Side-chain changes in a minibinder against an archaeal NADH:ubiquinone oxidoreductase subunit

The starting design is a 64-residue minibinder of three helices, modelled against the NADH:ubiquinone oxidoreductase 30kDa subunit domain-containing protein from a Thermoproteota archaeon. It lies across a target helix and the long loop that ends the target chain.

Target sequence: MSQDLEKRLKEILPYAEIYKIYKNKYYAKIPKDKWLESAKKLKDAGFVLLSAVTAVDRLNSIEVMFICRRLEANGLVIVGTLIDRNDPRILSLVPIWEGAHFHERETFDLMGVYFEGNPDLRRILLPDHWVGHPLRKDYKW

Starting design: MKTLEQKIRELRASLHRKLREIRENGGSSEDVQEAVKEAALEFWEIADEHRGDPNAFEILKKVV

Predicted structure:
């Protein structure tokens, strides 16, 4: 019998606020200082496929998210936290998933989130000389 | 068959052409944001195709 995904997520991430989005799709809201720990716990629990690392500008803060899945069962979890848009730093997930590297570069490039510990954090889409981060809501050209 | 590196280089080139055109036509910040959002969606498709591939990580480190 499959274990209830919501119950399982509450066991893995006891500090998270768990929200159901849809059958087998959940959002886990976590404190910023649990970012790397949460990624590690989820991967150890079988969420080995990283789908994305991304960010959204919430005007008062930036929401940073990673999205991961289990290989052998339906289940997708989005893990999100809020960071200060005037000090937009968070730990890199590269130690957990090597594929996080280029998602973090894209998010840095377009949103200006600095991923501490990323070995080569630089623009990947915009020209090197480009000023600013276009997906920020206050972006001016 | 296109490699990951080729896909990323083509995406960058397409975006840079669009950004140049927006500048030449006197476009707005919103025009830039639209072009960038479109490029980001295409980037996610490329990333999804190569999710979890250790060789993809090494290739992307060399692009740009």
């Amino acid at each position: 019998m499959s274990q209830d995904l919501e119950k399982r997520l509450k066991e893995i991430l006891p500090y998270a606020e768990i929200y159901k989005i849809y059958k087998n799709k959940y959002y886990a809201k976590i404190p910023k200082d649990k970012w790397l720990e949460s990624a590690k716990k989820l991967k150890d629990a079988g969420f080995v496929l990283l789908s994305a690392v991304t960010a959204v500008d919430r005007l008062n803060s930036i929401e940073v998210m990673f999205i991961c899945r289990r290989l052998e069962a339906n289940g997708l979890v989005i893990v999100g936290t809020l960071i200060d848009r005037n000090d937009p730093r968070i730990l890199s997930l590269v130690p957990i998933w090597e594929g996080a590297h280029f998602h973090e570069r894209e998010t840095f490039d377009l949103m200006g989130v600095y991923f501490e510990g990323n070995p080569d954090l630089r623009r990947i889409l915009l020209p090197d000389h480009w000023v600013g981060h276009p997906l920020r809501k206050d972006y001016k050209w | 068959m296109k490699t990951l590196e080729q896909k990323i280089r083509e995406l960058r080139a397409s975006l840079h052409r669009k950004l140049r055109e927006i500048r030449e036509n006197g476009g707005s910040s919103e025009d830039v944001q639209e072009a960038v959002k479109e490029a980001a969606l295409e980037f996610w498709e490329i990333a999804d195709e190569h999710r979890g591939d250790p060789n993809a990580f090494e290739i992307l480190k060399k692009v740009v």

The binder's first helix follows that loop, setting Leu11, Arg12, Leu15, His16 and Leu19 against the target's stretch from Ile124 to Trp130. The second helix runs from target Trp141, past Pro134 and Leu135, to Phe102 and Glu106. The third reaches target His101, Phe102, Arg105 and Arg122.

Nothing here is measured in a lab: structures are predicted, and each outcome is a computed judgment of the interface. Every variant is built on and compared with the reference, the best design so far, initially the starting one.

The first variant combines L19M and R23K in the first helix with A39P in the second, and scores far below the reference. Met19 adds target Leu126 and Pro127 to the leucine's contact with Trp130, and Lys23 reaches target Trp130 as well as Trp141. However, binder Leu11 and Arg12 stop resting against target Leu125. Pro39 has no lasting contact and may distort its helix, though its effect is not isolated.

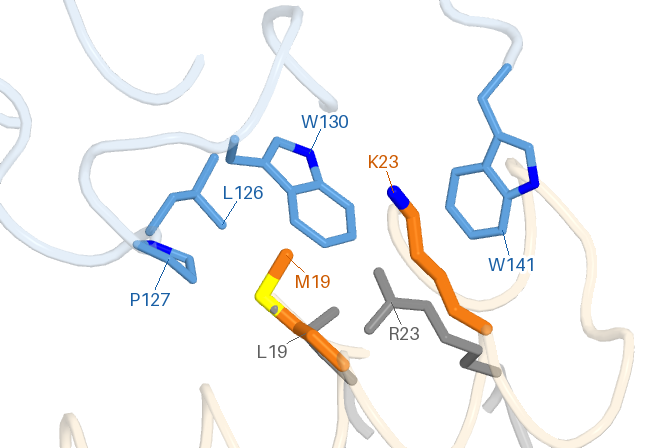
L19M and R23K, with old side chains in gray, new ones in orange, and target Leu126, Pro127, Trp130 and Trp141 in blue. Throughout, dashed lines are the polar contacts of just the one model drawn; some don't hold up in repeat predictions, and the text doesn't count them.

With V32L, A47H and R51Y, the design is predicted to bind worse. On the second helix, Leu32 loses the valine's contact with target Tyr139, while His47 meets target Phe102. In the following loop, Tyr51 trades target Ser51 for Leu50, hydrogen bonding to its backbone. Binder Leu11 and Arg12 again lose contact with target Leu125, which may outweigh the gains.

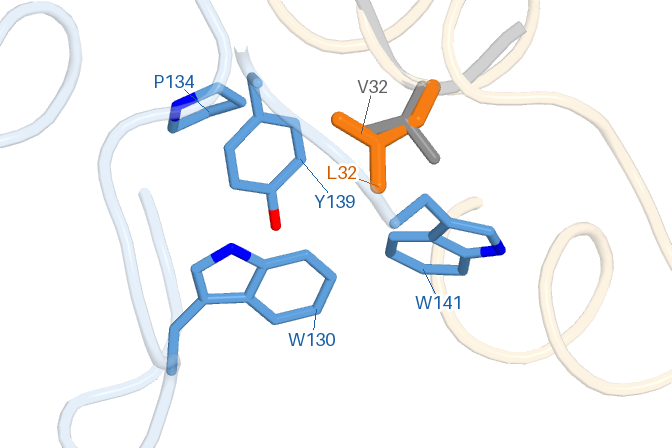
V32L among target Trp130, Pro134, Tyr139 and Trp141.

L19I, S29D and V63M together are expected to make a weaker binder. Ile19 keeps target Trp130, and Met63, on the third helix, finds target Met65 and Ile78. But Asp29 lacks the serine's hydrogen bond to the target's Trp141 backbone, and binder Arg12 leaves target Ile124 for a salt bridge with Asp128. The new contacts may not repay those losses.

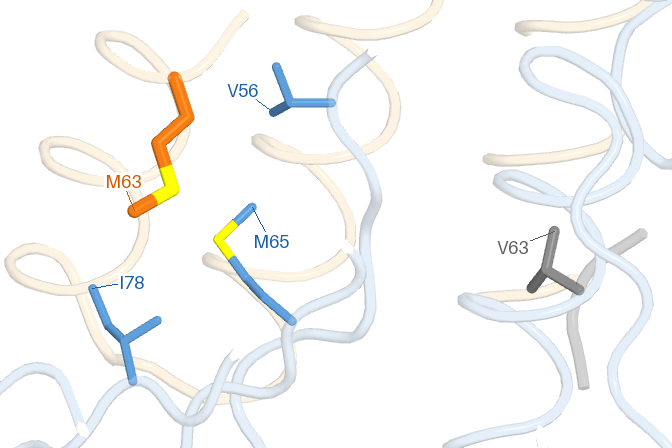
V63M near target Val56, Met65 and Ile78, with the old binder laid onto the new pose.

The variant carrying H16Y, S29W and F43L scores far below the reference. It has no reliable placement, so its contacts cannot be read. Binder His16 and Ser29 normally hydrogen bond to the target backbone at Leu125 and Trp141, and binder Phe43 covers a largely hydrophobic patch. Disturbing all three sites may be too much.

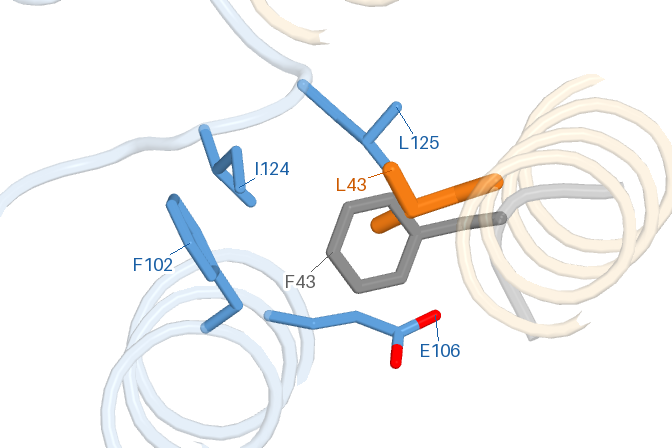
F43L with target Phe102, Glu106, Ile124 and Leu125.

V36H, P54N and F57M also give much worse predicted binding, with no trustworthy pose. In the reference, Val36 on the second helix sits among target Leu110, Pro134 and Leu135, where a larger, polar histidine plausibly fits badly. The changes at loop residue Pro54, near target Glu98, and at Phe57, against target His101, could contribute too.

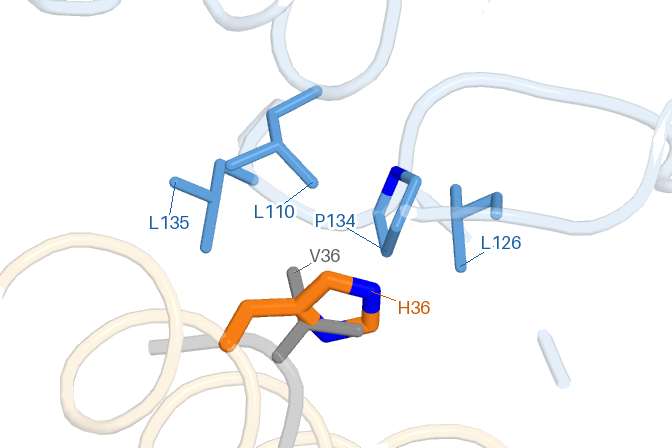
V36H with target Leu110, Leu126, Pro134 and Leu135.

L15Y, alone in the first helix, is expected to be a far weaker binder. The original leucine lies against target Leu125, a good match of two aliphatic side chains. The variant cannot be placed with confidence, so crowding by the larger ring and its hydroxyl is only an inference.

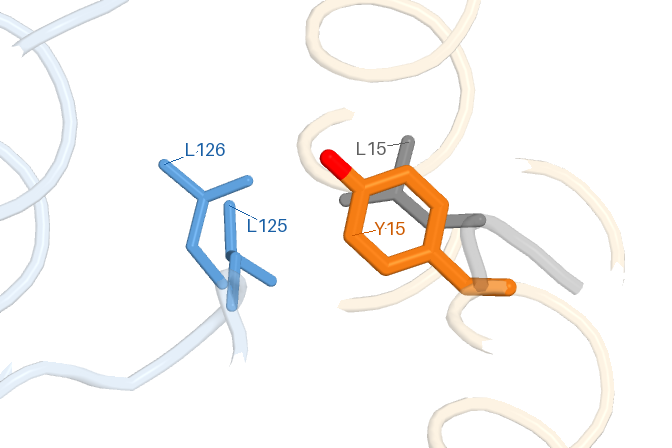
L15Y beside target Leu125 and Leu126.

Next, L19Y, R23W and P54I score far below the reference, and the pose is again uncertain. Binder Leu19 and Arg23 ordinarily lean on target Trp130 and Trp141, respectively. Two large rings may not fit beside these tryptophans, although replacing the loop proline could also matter.

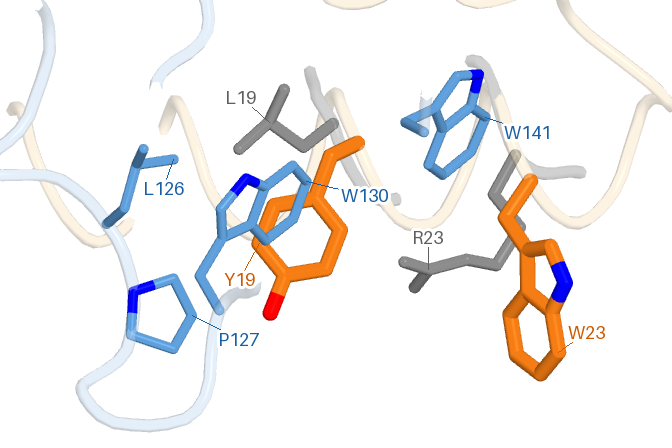
L19Y and R23W with target Leu126, Pro127, Trp130 and Trp141.

V64W, at the binder's C-terminus, scores about level with the reference. The valine only grazes target Arg122 and Asp128, whereas the tryptophan hydrogen bonds to target Thr54 and meets Leu135. The contacts do not explain why this brings no gain, and the change is not kept.

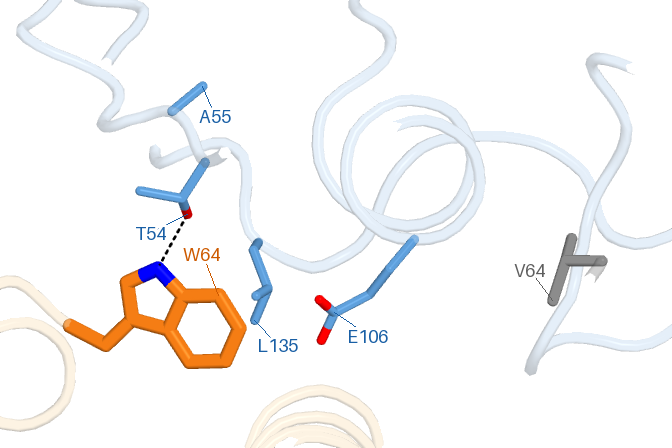
V64W near target Thr54, Ala55, Glu106 and Leu135, with the old binder laid onto the new pose.

V36A is predicted to bind better and becomes the reference. Alanine keeps target Pro134 but gives up Leu110 and Leu135, and binder Trp44 loses its hydrogen bond to target Glu106. Meanwhile, binder Leu15 gains target Leu126, and binder Ser29 gains target Lys140. A smaller side chain, and one that favors helices, may let the binder settle more comfortably against the loop. That reading also fits the poor showing of the histidine variant.

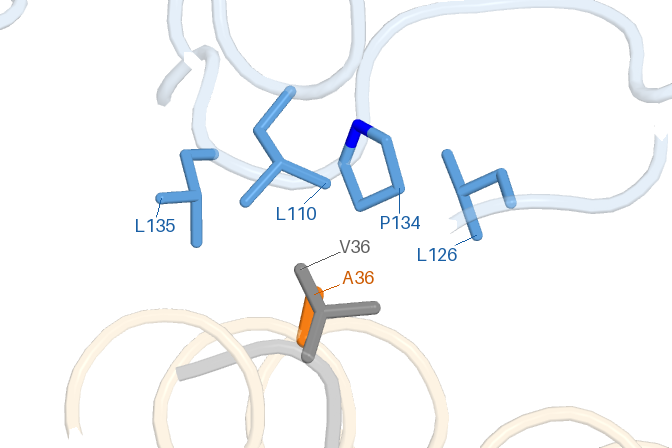
V36A with target Leu110, Leu126, Pro134 and Leu135.

G27A, in the turn between the first two helices, scores far below the new reference. Either residue only brushes target Trp141, yet the binder shifts and its Leu15 loses target Leu126. Glycine allows backbone angles that alanine resists, so the turn may need it to position the helices.

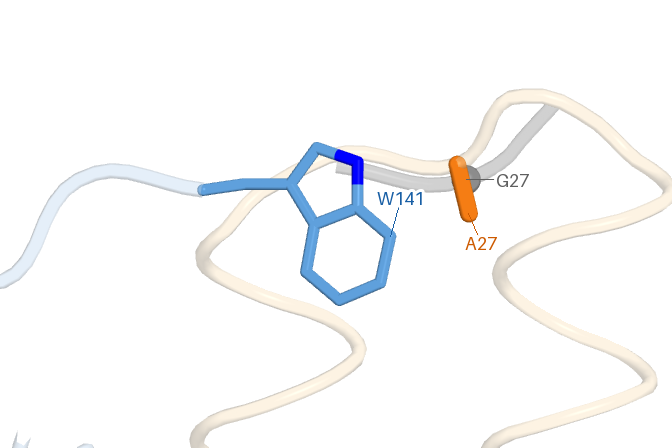
G27A near target Trp141.

R17Q, S29P and K37E are expected to yield a much weaker binder. Position 17 makes no sustained contact either way. Pro29, at the start of the second helix, exchanges the serine's hydrogen bond for contact along target Tyr139, Lys140 and Trp141. Glu37 touches target Leu135 as the lysine does, while binder Arg12 slips off target Ile124. These modest differences leave the drop unexplained, though the shift toward negative charge might contribute.

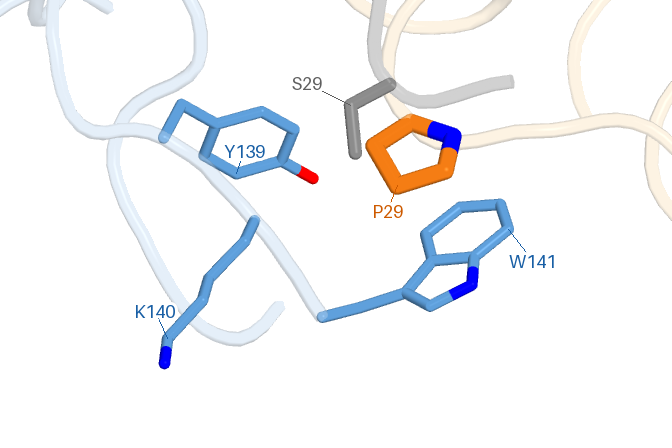
S29P beside target Tyr139, Lys140 and Trp141.

Predicted binding is essentially unchanged by N55S in the third helix. A glancing contact with target Lys25 gives way to an equally faint one with Leu76, as suits a peripheral position. The reference keeps Asn55.

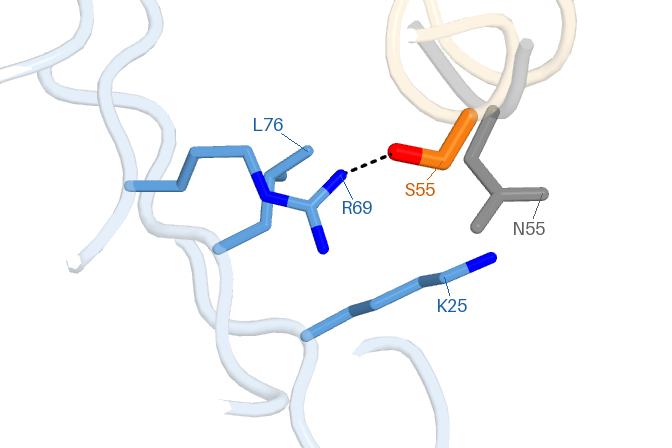
N55S with target Lys25, Arg69 and Leu76.

L15E scores far below the reference and leaves no dependable pose. The leucine it replaces lies against target Leu125 and Leu126, where burying a carboxylate should be costly. Together with L15Y, this suggests that the site prefers a nonpolar side chain of moderate size.

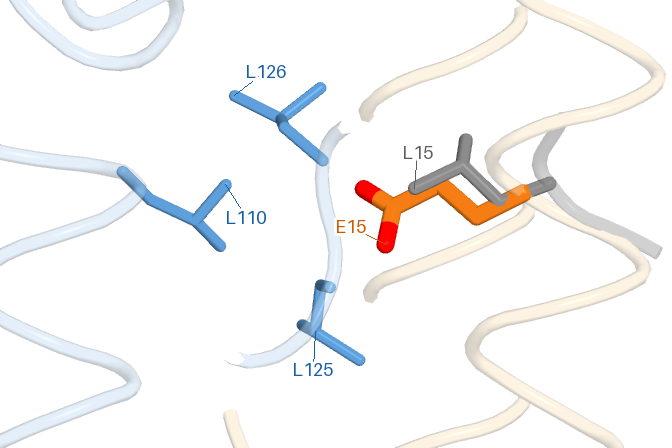
L15E near target Leu110, Leu125 and Leu126, with the variant laid onto the earlier design's pose.

S29P, K37Y and A40R, all in the second helix, score above the reference and are carried forward with V36A. Where Ala40 hardly reaches the target, Arg40 forms a salt bridge with target Glu106, hydrogen bonds to Thr54 and the Ala55 backbone, and lies along Leu135. Its long stem and charged tip suit this mixed surface. Pro29 again spans target Tyr139 to Trp141, while Tyr37 largely withdraws from target Leu135. Arginine is a plausible source of the gain, but it is not tested alone.

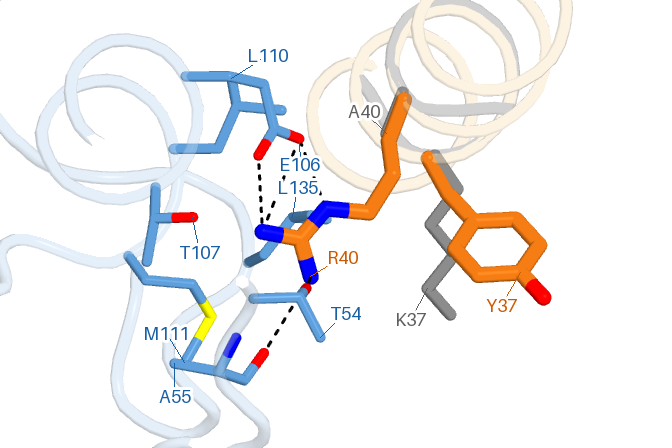
A40R and K37Y with target residues including Thr54, Ala55, Glu106 and Leu135.

A47L is predicted to bind about as well as this updated reference. The alanine already meets target Phe102, and leucine extends to His103. There seems to be room for a larger side chain but no reward for it, so Ala47 stays.

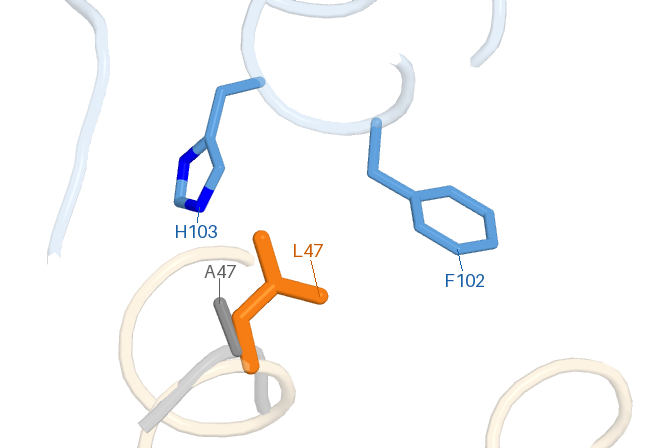
A47L beside target Phe102 and His103.

Combining F43L, A47L and V63I likewise scores on a par with the reference and is not adopted. Leu43 loses target Phe102 and gains Ile124, Leu47 covers target Phe102 and His103, and Ile63 reaches target Met65 and Ile78. Binder Arg40 keeps its salt bridge but loses its hydrogen bonds to target Thr54 and Ala55, so gains and losses may cancel. In this setting, position 43 need not be aromatic.

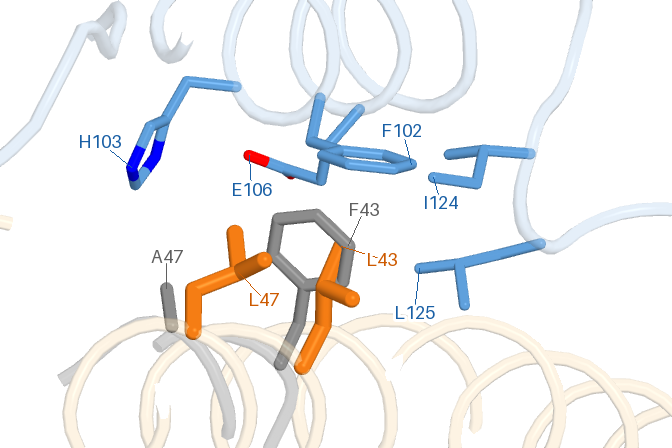
F43L and A47L with target Phe102, His103, Glu106, Ile124 and Leu125.

With Q33K, the binder is expected to be neither stronger nor weaker. Lysine stays against target Tyr139 but drops the glutamine's hydrogen bonds to the target backbone at Pro134 and Arg136. Those bonds may be worth little more than bonds to water. Gln33 is retained.

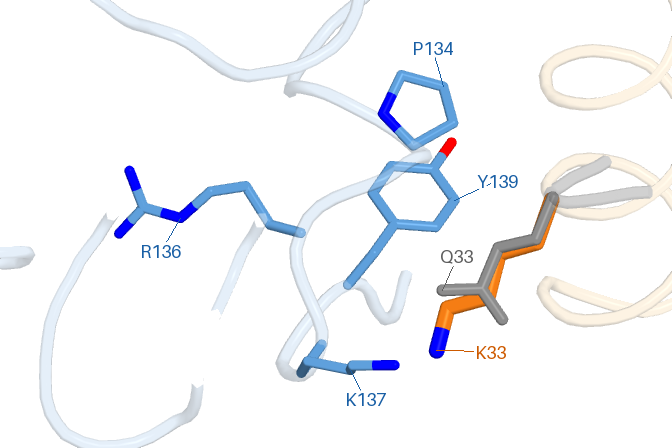
Q33K with target Pro134, Arg136, Lys137 and Tyr139.

E30A scores much the same as the reference and is not taken up. Neither side chain at this second-helix position holds a contact with the target, which fits the lack of effect.

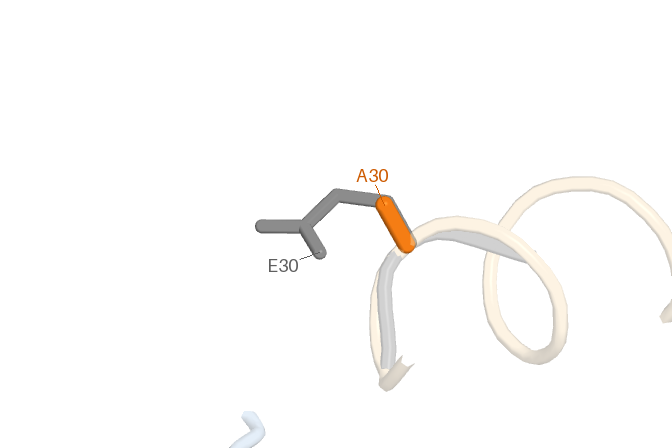
E30A, with no target residue close enough to draw.

P29S, restoring the original serine, leaves predicted binding about where it is. Ser29 recovers its hydrogen bond to the target's Trp141 backbone and gives up target Tyr139, while binder Ile22 regains target Trp141. Proline stays, but this tie suggests that the earlier gain comes from A40R, K37Y or both, and the earlier drop from R17Q, K37E or both.

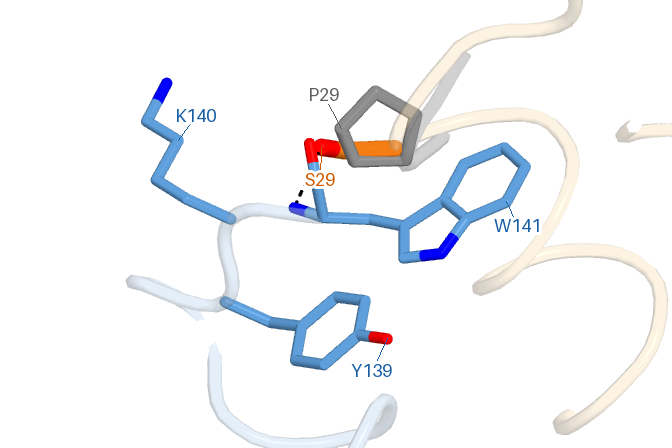
P29S beside target Tyr139, Lys140 and Trp141.

The best design overall carries S29P, V36A, K37Y and A40R. It is predicted to bind better than the start, and its interface is modelled with confidence.

Final design: MKTLEQKIRELRASLHRKLREIRENGGSPEDVQEAAYEARLEFWEIADEHRGDPNAFEILKKVV

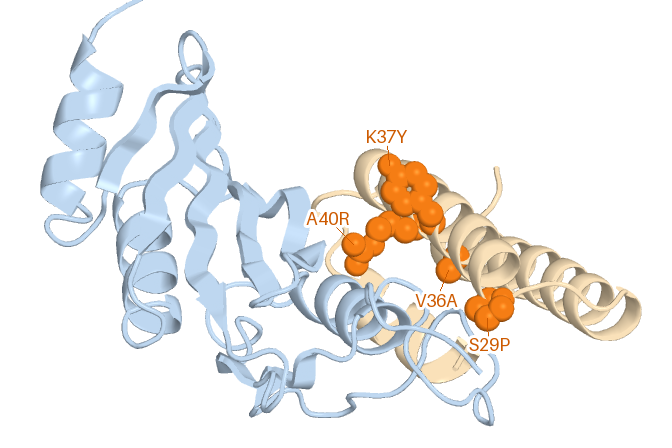
The whole final complex, with the target in pale blue, the binder in pale orange and side chains that differ from the start as orange spheres.

The predictions favor a binder that lays moderately sized nonpolar side chains along the target's terminal loop. Binder Leu11 and Leu15 cover target Leu125, binder His16 bonds to that residue's backbone, and binder Leu19 and Val32 meet target Trp130. On the second helix, they favor a small residue at 36, facing target Pro134, and Arg40 reaching target Glu106, the latter tested only alongside Tyr37. Position 43 takes a hydrophobic residue, either phenylalanine or, with accompanying changes, leucine. Position 29 accepts serine or proline.

The predictions most clearly disfavor tyrosine or glutamate at binder position 15 and alanine in place of the turn's Gly27. Combined changes also caution against a mid-helix proline at 39, histidine at 36, large rings at 19 and 23, and removing the positive charges at 17 and 37 while adding an acid. Extra contacts from positions 47, 63 and 64 bring no predicted advantage in the variants that make them.